A helical minibinder against small ribosomal subunit protein uS8c

The starting design was an 89-residue minibinder that laid two helices across its target, the small ribosomal subunit protein uS8c. All structures and effects on binding described here came from computational prediction, and none was measured at the bench.

Target sequence: MIYDKISDMLCRIRNAQLVKHESVHVFNTIQTRKISAILKKEGYIESFSVSPKSEKILEIRLKYLGTQKKPCITNLKRLSWPGLRFYSKYKDIPPVLNGMGVVIVSTSKGLMTDREARANKVGGELVCSIW

Starting binder sequence: SKLQELLEELRDLKRNIRLAKMMIKFLSRLLKKFEKKKVKKNKPAKRRQKRKIRHIRKIIRSDRRQYRRYKRLYRKYKRKYKKTKRKLQ

Predicted structure:
């Protein structure tokens, strides 16, 4: 079984939000940086940066909403496992969340949102869902 | 205002209900396509397929539980909203 650093990242974010931490540390990989960039761009996290203590650690500042400090991320699920692939042409990718949420897709051009995959006319593997 | 807080909670819950329902529908379509996919007739290949099917079904069950939870909360907060609105009239 291949160690899945994406699943580890999602689990750490989920757990940190449950206890309302301001930040969470995840492994710094190309994939985790790209997912963090998507989360920042889509407004789900405040920021992310490489930890000053270690190049192998990515620090993510979590975002909370309102006076009750509700987590900005409501749902965070790993969709694919190694060996599970759903490949679609850009025309066949349904508007799954109607723009209200994000599905991250692994394409030949890298990790991107379902919306970006459609715009770039590329298909790929469904990695995770976020809302 | 208390009424405004309840409206915002209802709006958030309605959005989450819609998102959960759409994701369940999408994952169910994905599962059907994967169940129809032909796999090699050896035990390792069939075991991998069964494991993947169980994983997708687990995600669907989790989303269904969350959908039902959101619907229960929506009904609860809707009743609270109506009660609070009557007290202010």
């Amino acid at each position: 079984m291949i160690y899945d650093k994406i699943s580890d990242m999602l689990c750490r974010i989920r757990n940190a939000q449950l206890v309302k931490h301001e930040s969470v540390h995840v492994f710094n990989t190309i994939q985790t940086r790209k997912i963090s960039a998507i989360l920042k761009k889509e407004g789900y996290i405040e920021s992310f940066s490489v930890s000053p203590k270690s190049e192998k650690i990515l620090e993510i500042r979590l975002k909370y909403l309102g006076t009750q400090k509700k987590p900005c991320i409501t749902n965070l699920k790993r969709l694919s496992w190694p060996g599970l692939r759903f490949y679609s042409k850009y025309k066949d990718i349904p508007p799954v969340l109607n723009g209200m949420g994000v599905v991250i897709v692994s394409t030949s051009k890298g990790l991107m949102t379902d919306r970006e995959a459609r715009a770039n006319k590329v298909g790929g593997e469904l990695v995770c869902s976020i809302w | 205002s208390k009424l405004q807080e309840l409206l915002e909670e209802l709006r958030d819950l309605k959005r989450n209900i819609r998102l959960a329902k759409m994701m369940i529908k999408f994952l169910s379509r994905l599962l059907k396509k994967f169940e129809k996919k032909k796999v090699k007739k050896n035990k390792p290949a069939k075991r991998r397929q069964k494991r993947k099917i169980r994983h997708i079904r687990k995600i669907i069950r989790s989303d269904r539980r969350q959908y039902r939870r959101y619907k229960r909360l929506y009904r609860k907060y809707k009743r609270k909203y109506k009660k609070t609105k009557r007290k202010l009239q």

On helix 1, binder L19, M22, M23 and F26 covered a hydrophobic patch formed by target P94, V96, L97, M100, L126 and W131, while binder E9 paired with target K70. Helix 2 ran along a more polar stretch, with binder H55 at target W81, I59 against target L79, S62 and D63 at target K77, and Q66 hydrogen-bonded to target N75. Each round edited the best binder so far, called the parent sequence.

Round 1 tried R18W, which was expected to bind about as well as the parent sequence. The arginine on helix 1 had rested against target M100, whereas the tryptophan found no lasting partner. That contact apparently mattered little, and the edit was not kept.

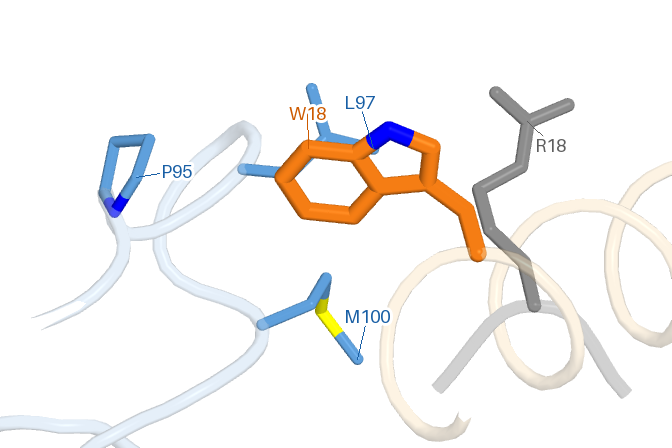
R18W near target P95, L97 and M100, with the old side chain in gray, the new one in orange and target residues in blue. Dashes in these pictures mark polar contacts in a single prediction; only those that persist from model to model count as bonds in the text.

In round 2, R18K also left predicted binding essentially unchanged. Lysine preserved the charge but lost touch with target M100, and binder K52 picked up a hydrogen bond to the backbone of target R85. R18 stayed.

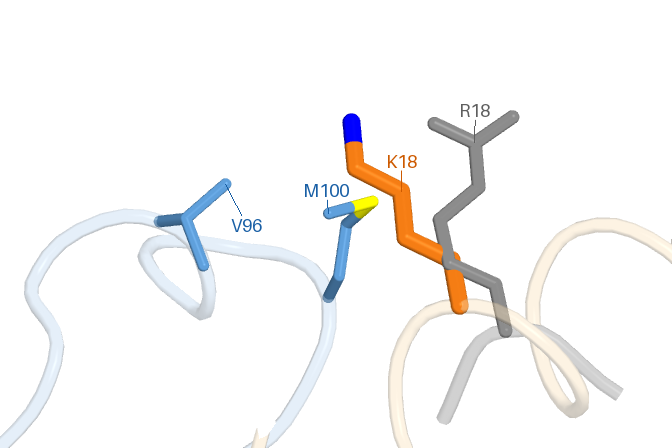
R18K beside target V96 and M100.

Round 3 made S62Y, giving a binder expected to be neither stronger nor weaker. On helix 2, the serine's hydrogen bond to target K77 gave way to tyrosine packing against the same lysine. Binder I59 also reached that lysine, and binder R51 met target L84. The added packing may have offset the lost bond, and the serine was retained.

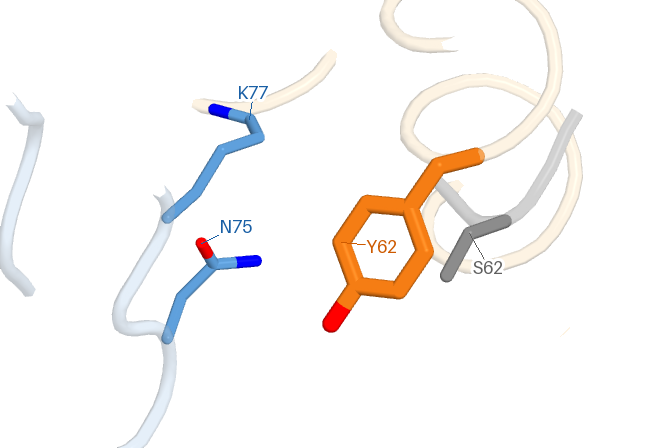
S62Y with target N75 and K77.

With F26I in round 4, the design was expected to be a weaker binder. The phenylalanine on helix 1 had lain against target P94 and L126. The variant could not be placed reliably on the target, so its contacts were unknown, but a shorter, branched side chain plausibly failed to fill the space of the ring. The edit was dropped.

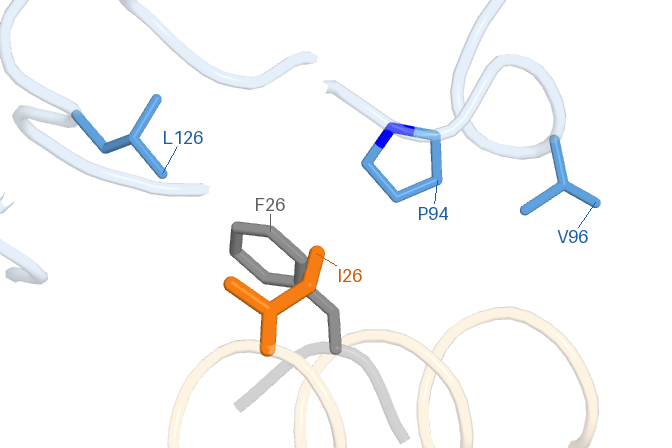
F26I among target P94, V96 and L126.

Round 5 introduced M22Y, and a weaker binder was predicted. The methionine on helix 1 had leaned on target V96, while the tyrosine variant gave no trustworthy bound arrangement. A rigid ring may have been too bulky beside this target loop. The starting design remained the parent sequence.

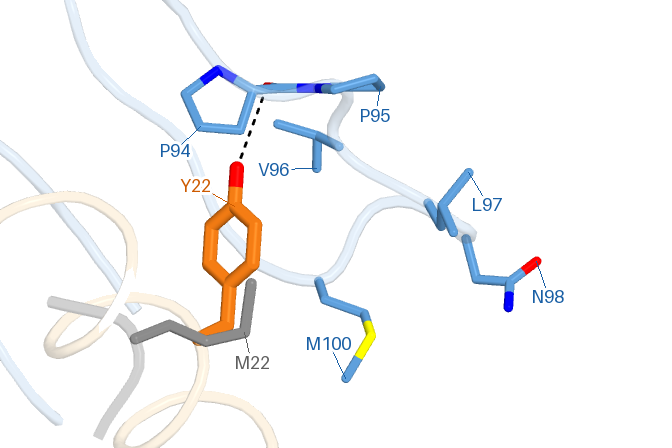
M22Y beside target P94, P95, V96, L97, N98 and M100.

Round 6 tried D63F, which was expected to make a stronger binder. The aspartate on helix 2 had formed a salt bridge with target K77. Phenylalanine gave up that charge pair but still lay against the lysine and also reached target W131, which gained a hydrogen bond from binder N16. The lysine's hydrocarbon stem and the neighbouring indole probably offered a surface better suited to a ring than to a carboxylate. D63F entered the parent sequence.

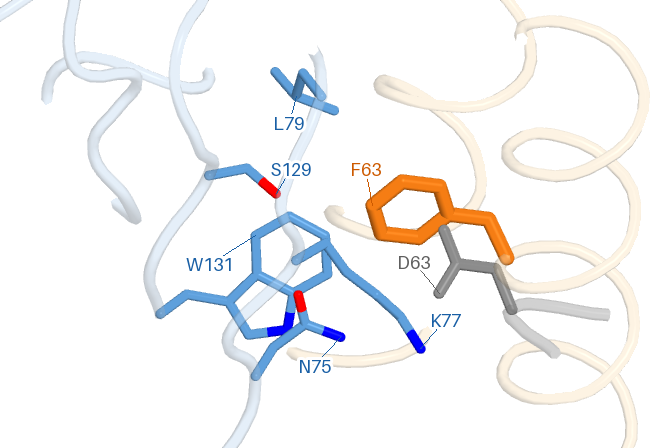
D63F among target N75, K77, L79, S129 and W131.

F34W, in round 7, made no appreciable difference to expected binding. In this parent sequence the helix 1 phenylalanine touched target F86, and tryptophan did the same, with binder K52 joining in. The larger ring seemed to add nothing useful and was not adopted.

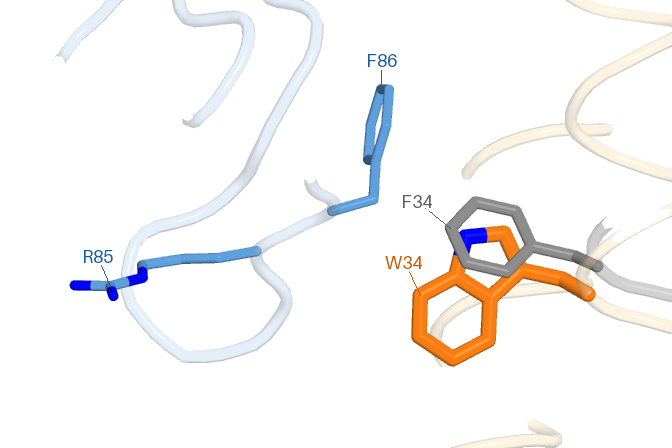
F34W next to target R85 and F86.

In round 8, Q66D produced what was expected to be a stronger binder. The aspartate on helix 2 kept the glutamine's hydrogen bond to target N75 and added a salt bridge to target K77. Binder Y70 also bonded to target N75, while binder F34 left target F86. Position 66 likely supplied the charge partner that the lysine had lost with D63F. The parent sequence became D63F/Q66D.

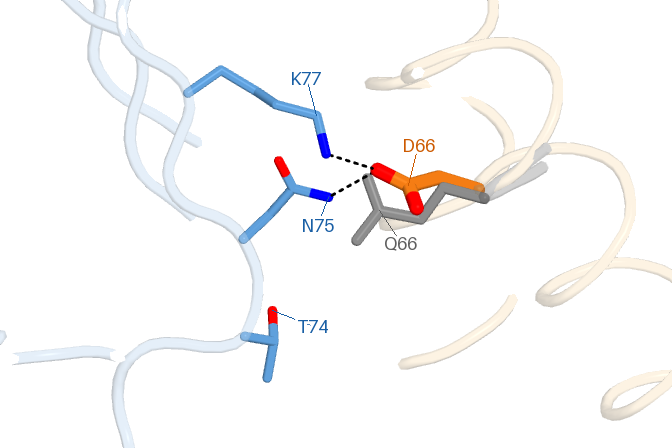
Q66D with target T74, N75 and K77.

Round 9 made the reversion F63D, and the result was expected to be a weaker binder. The aspartate recovered its salt bridge to target K77 but lost the contact with target W131. Binder S62 gained a backbone hydrogen bond with the same lysine, and binder F26 parted from target I93. With binder D66 already present, another acid appeared less valuable than aromatic packing, so F63 stayed.

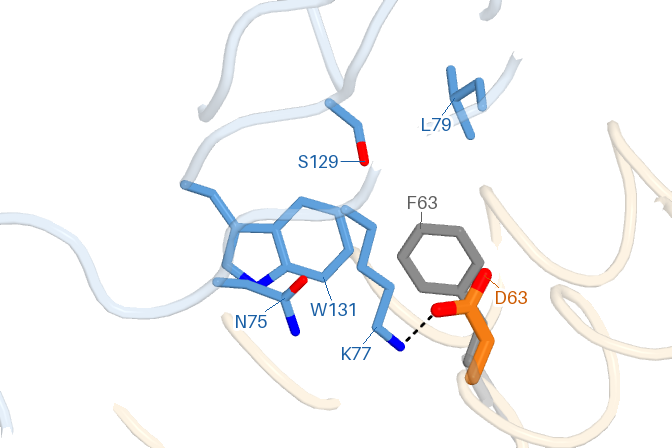
F63D among target N75, K77, L79, S129 and W131.

The round 10 edit, M22Q, was predicted to bind on a par with the parent sequence. Methionine had touched target P94 and V96, and glutamine held on to V96 alone. Set beside the earlier tyrosine result, this suggested that a slim, flexible shape mattered more here than strict hydrophobicity. M22 was retained.

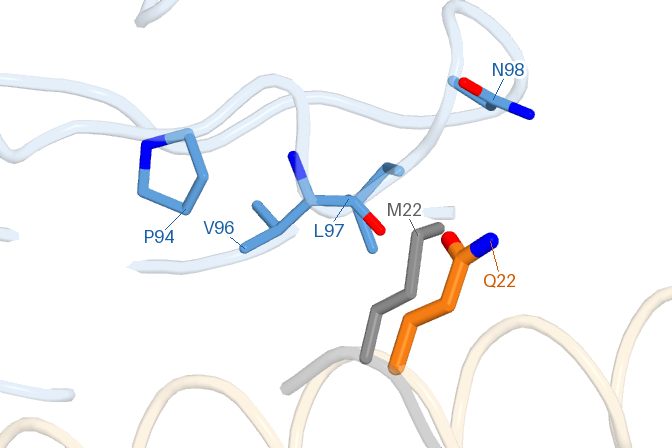
M22Q beside target P94, V96, L97 and N98.

Round 11 tested H55M, with little change in expected binding. The histidine on helix 2 had hydrogen-bonded to the backbone of target L79 and nestled against target W81, L84 and F86. Methionine kept only the W81 and L84 contacts, while binder I59 also reached target W81. The hydrogen bond seemed dispensable, but the edit was not carried forward.

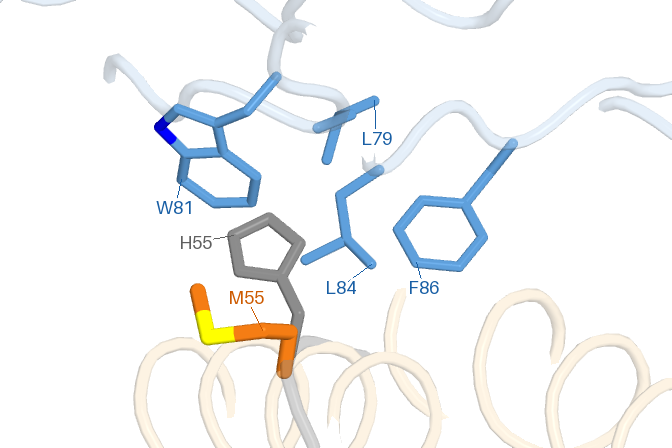
H55M among target L79, W81, L84 and F86.

Round 12 applied R18K to the current parent sequence, and the variant was expected to be an equivalent binder. Arginine only grazed target M100, and lysine only grazed target V96, as would fit a position at the rim of the interface. The edit was set aside.

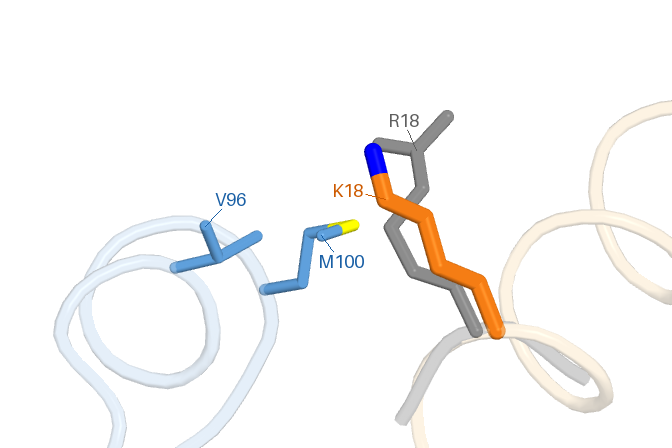
R18K with target V96 and M100.

For R15K in round 13, predicted binding held steady. Both side chains lay against target M100 from helix 1, presumably through their long hydrocarbon portions, so either could serve. R15 remained.

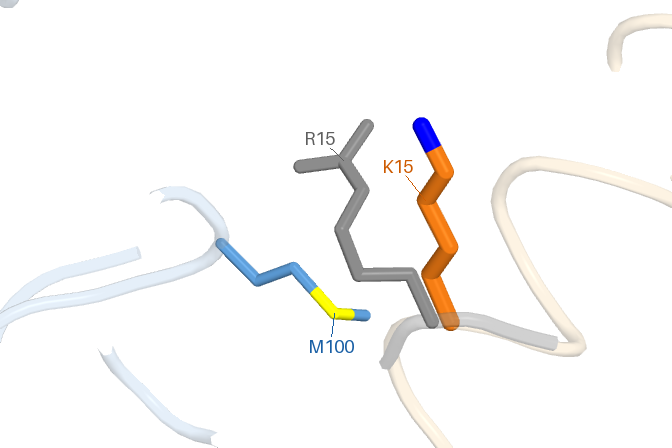
R15K next to target M100.

Round 14 made R48K, which was expected to be neither a stronger nor a weaker binder. Neither residue at this helix 2 position engaged the target consistently, and the parent sequence stood.

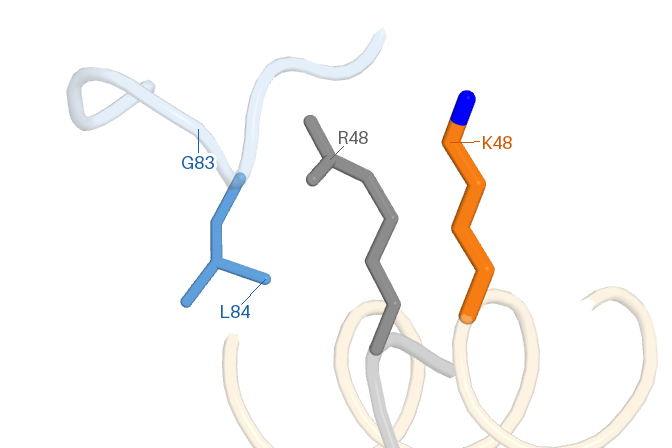
R48K near target G83 and L84.

R48L followed in round 15, again with about the same predicted binding. Where arginine had made no stable contact, leucine just brushed target G83 and L84, probably too lightly to bury much surface. It was not kept.

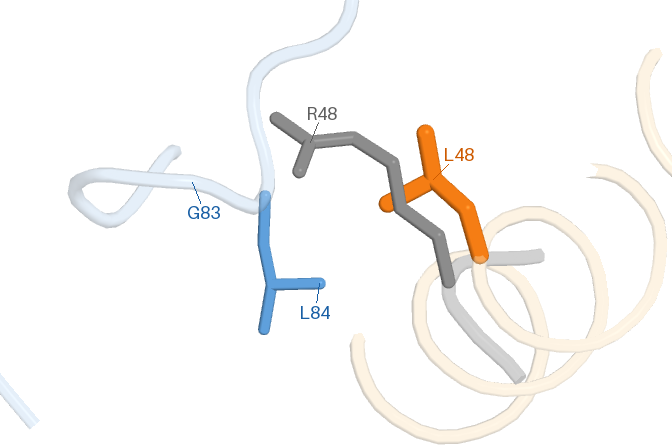
R48L near target G83 and L84.

Round 16 tried I56M, and this variant was expected to be a stronger binder. The isoleucine on helix 2 had sat against target F86, yet the methionine had no persistent target contact, so its own contacts did not explain the gain. Elsewhere, binder M22 reached target L97 and binder F63 reached target L79, which might reflect a small change in how the helices settled. The parent sequence became I56M/D63F/Q66D.

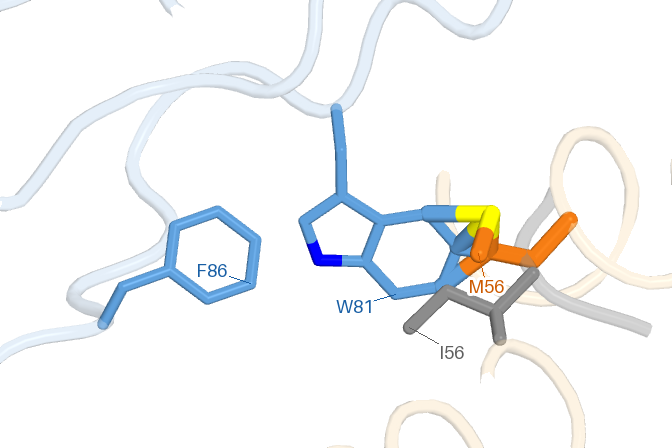
I56M near target W81 and F86.

In round 17, D12E left the expected strength of binding about where it was. Either acid on helix 1 formed a salt bridge with target K70, whose flexible side chain could presumably accommodate both lengths. D12 was retained.

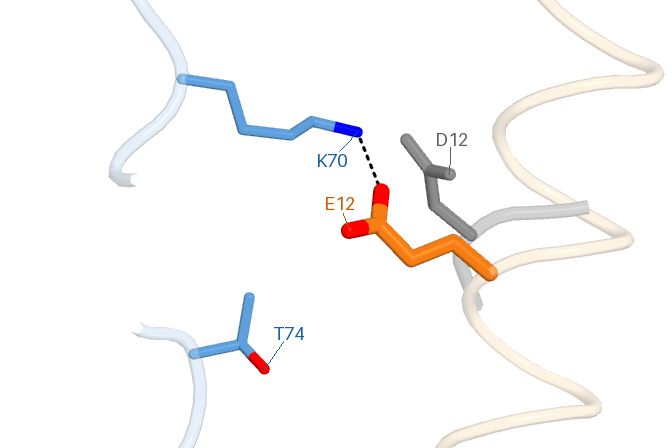
D12E with target K70 and T74.

Round 18 introduced S62W, which was expected to be a far weaker binder. The serine's hydrogen bond to target K77 was replaced by tryptophan pressing against target R14 and K77. Binder D66 and Y70 both lost their hydrogen bonds to target N75, and binder M22 lost target L97. Tyrosine had given up the serine's bond without penalty in an earlier parent sequence, so the likelier cause was the larger indole disturbing the polar contacts that had since formed nearby. The edit was discarded.

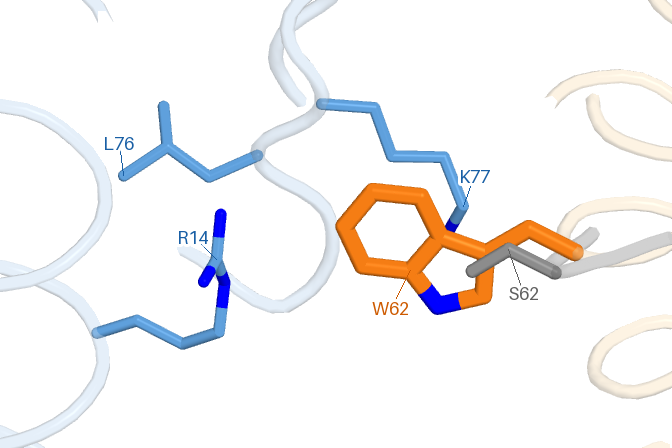
S62W beside target R14, L76 and K77.

The best design overall was I56M/D63F/Q66D. It was expected to be a far stronger binder than the starting design, and its interface was modelled with confidence.

Final binder sequence: SKLQELLEELRDLKRNIRLAKMMIKFLSRLLKKFEKKKVKKNKPAKRRQKRKIRHMRKIIRSFRRDYRRYKRLYRKYKRKYKKTKRKLQ

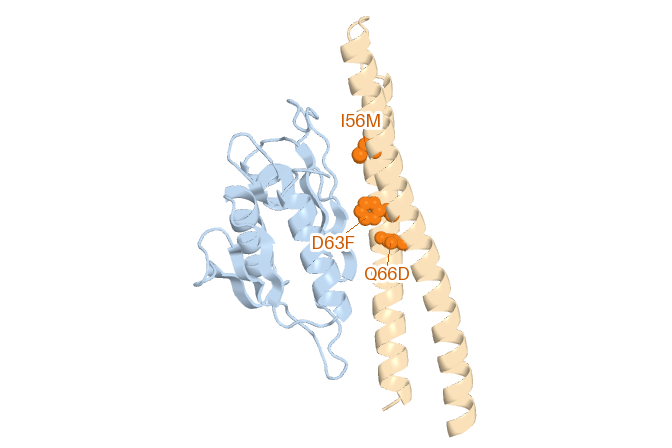
The whole final complex, with the target in pale blue, the binder in pale orange and the side chains that differ from the start as orange spheres.

Taken together, the predictions favored a hydrophobic centre with polar partners at its edges. Binder L19, M22, M23 and F26 covered the target surface around P94, V96, L97 and W131, and binder I59 and F63 extended that cover over target L79. Position 26 preferred phenylalanine to isoleucine, position 22 accepted a flexible methionine or glutamine, and position 63 preferred phenylalanine to aspartate in both directions of the swap. Methionine was favored over isoleucine at 56, though apparently for an indirect reason.

At the edges, the predictions favored aspartate at binder position 66, bridging target N75 and K77, with binder S62 and Y70 hydrogen-bonding alongside. Binder E9 and D12 paired with target K70, and either acid served at 12. The edits tried at binder positions 15, 18, 34, 48 and 55 made little difference. The changes to avoid, by these predictions, were tyrosine at 22, isoleucine at 26, aspartate at 63 and, above all, tryptophan at 62.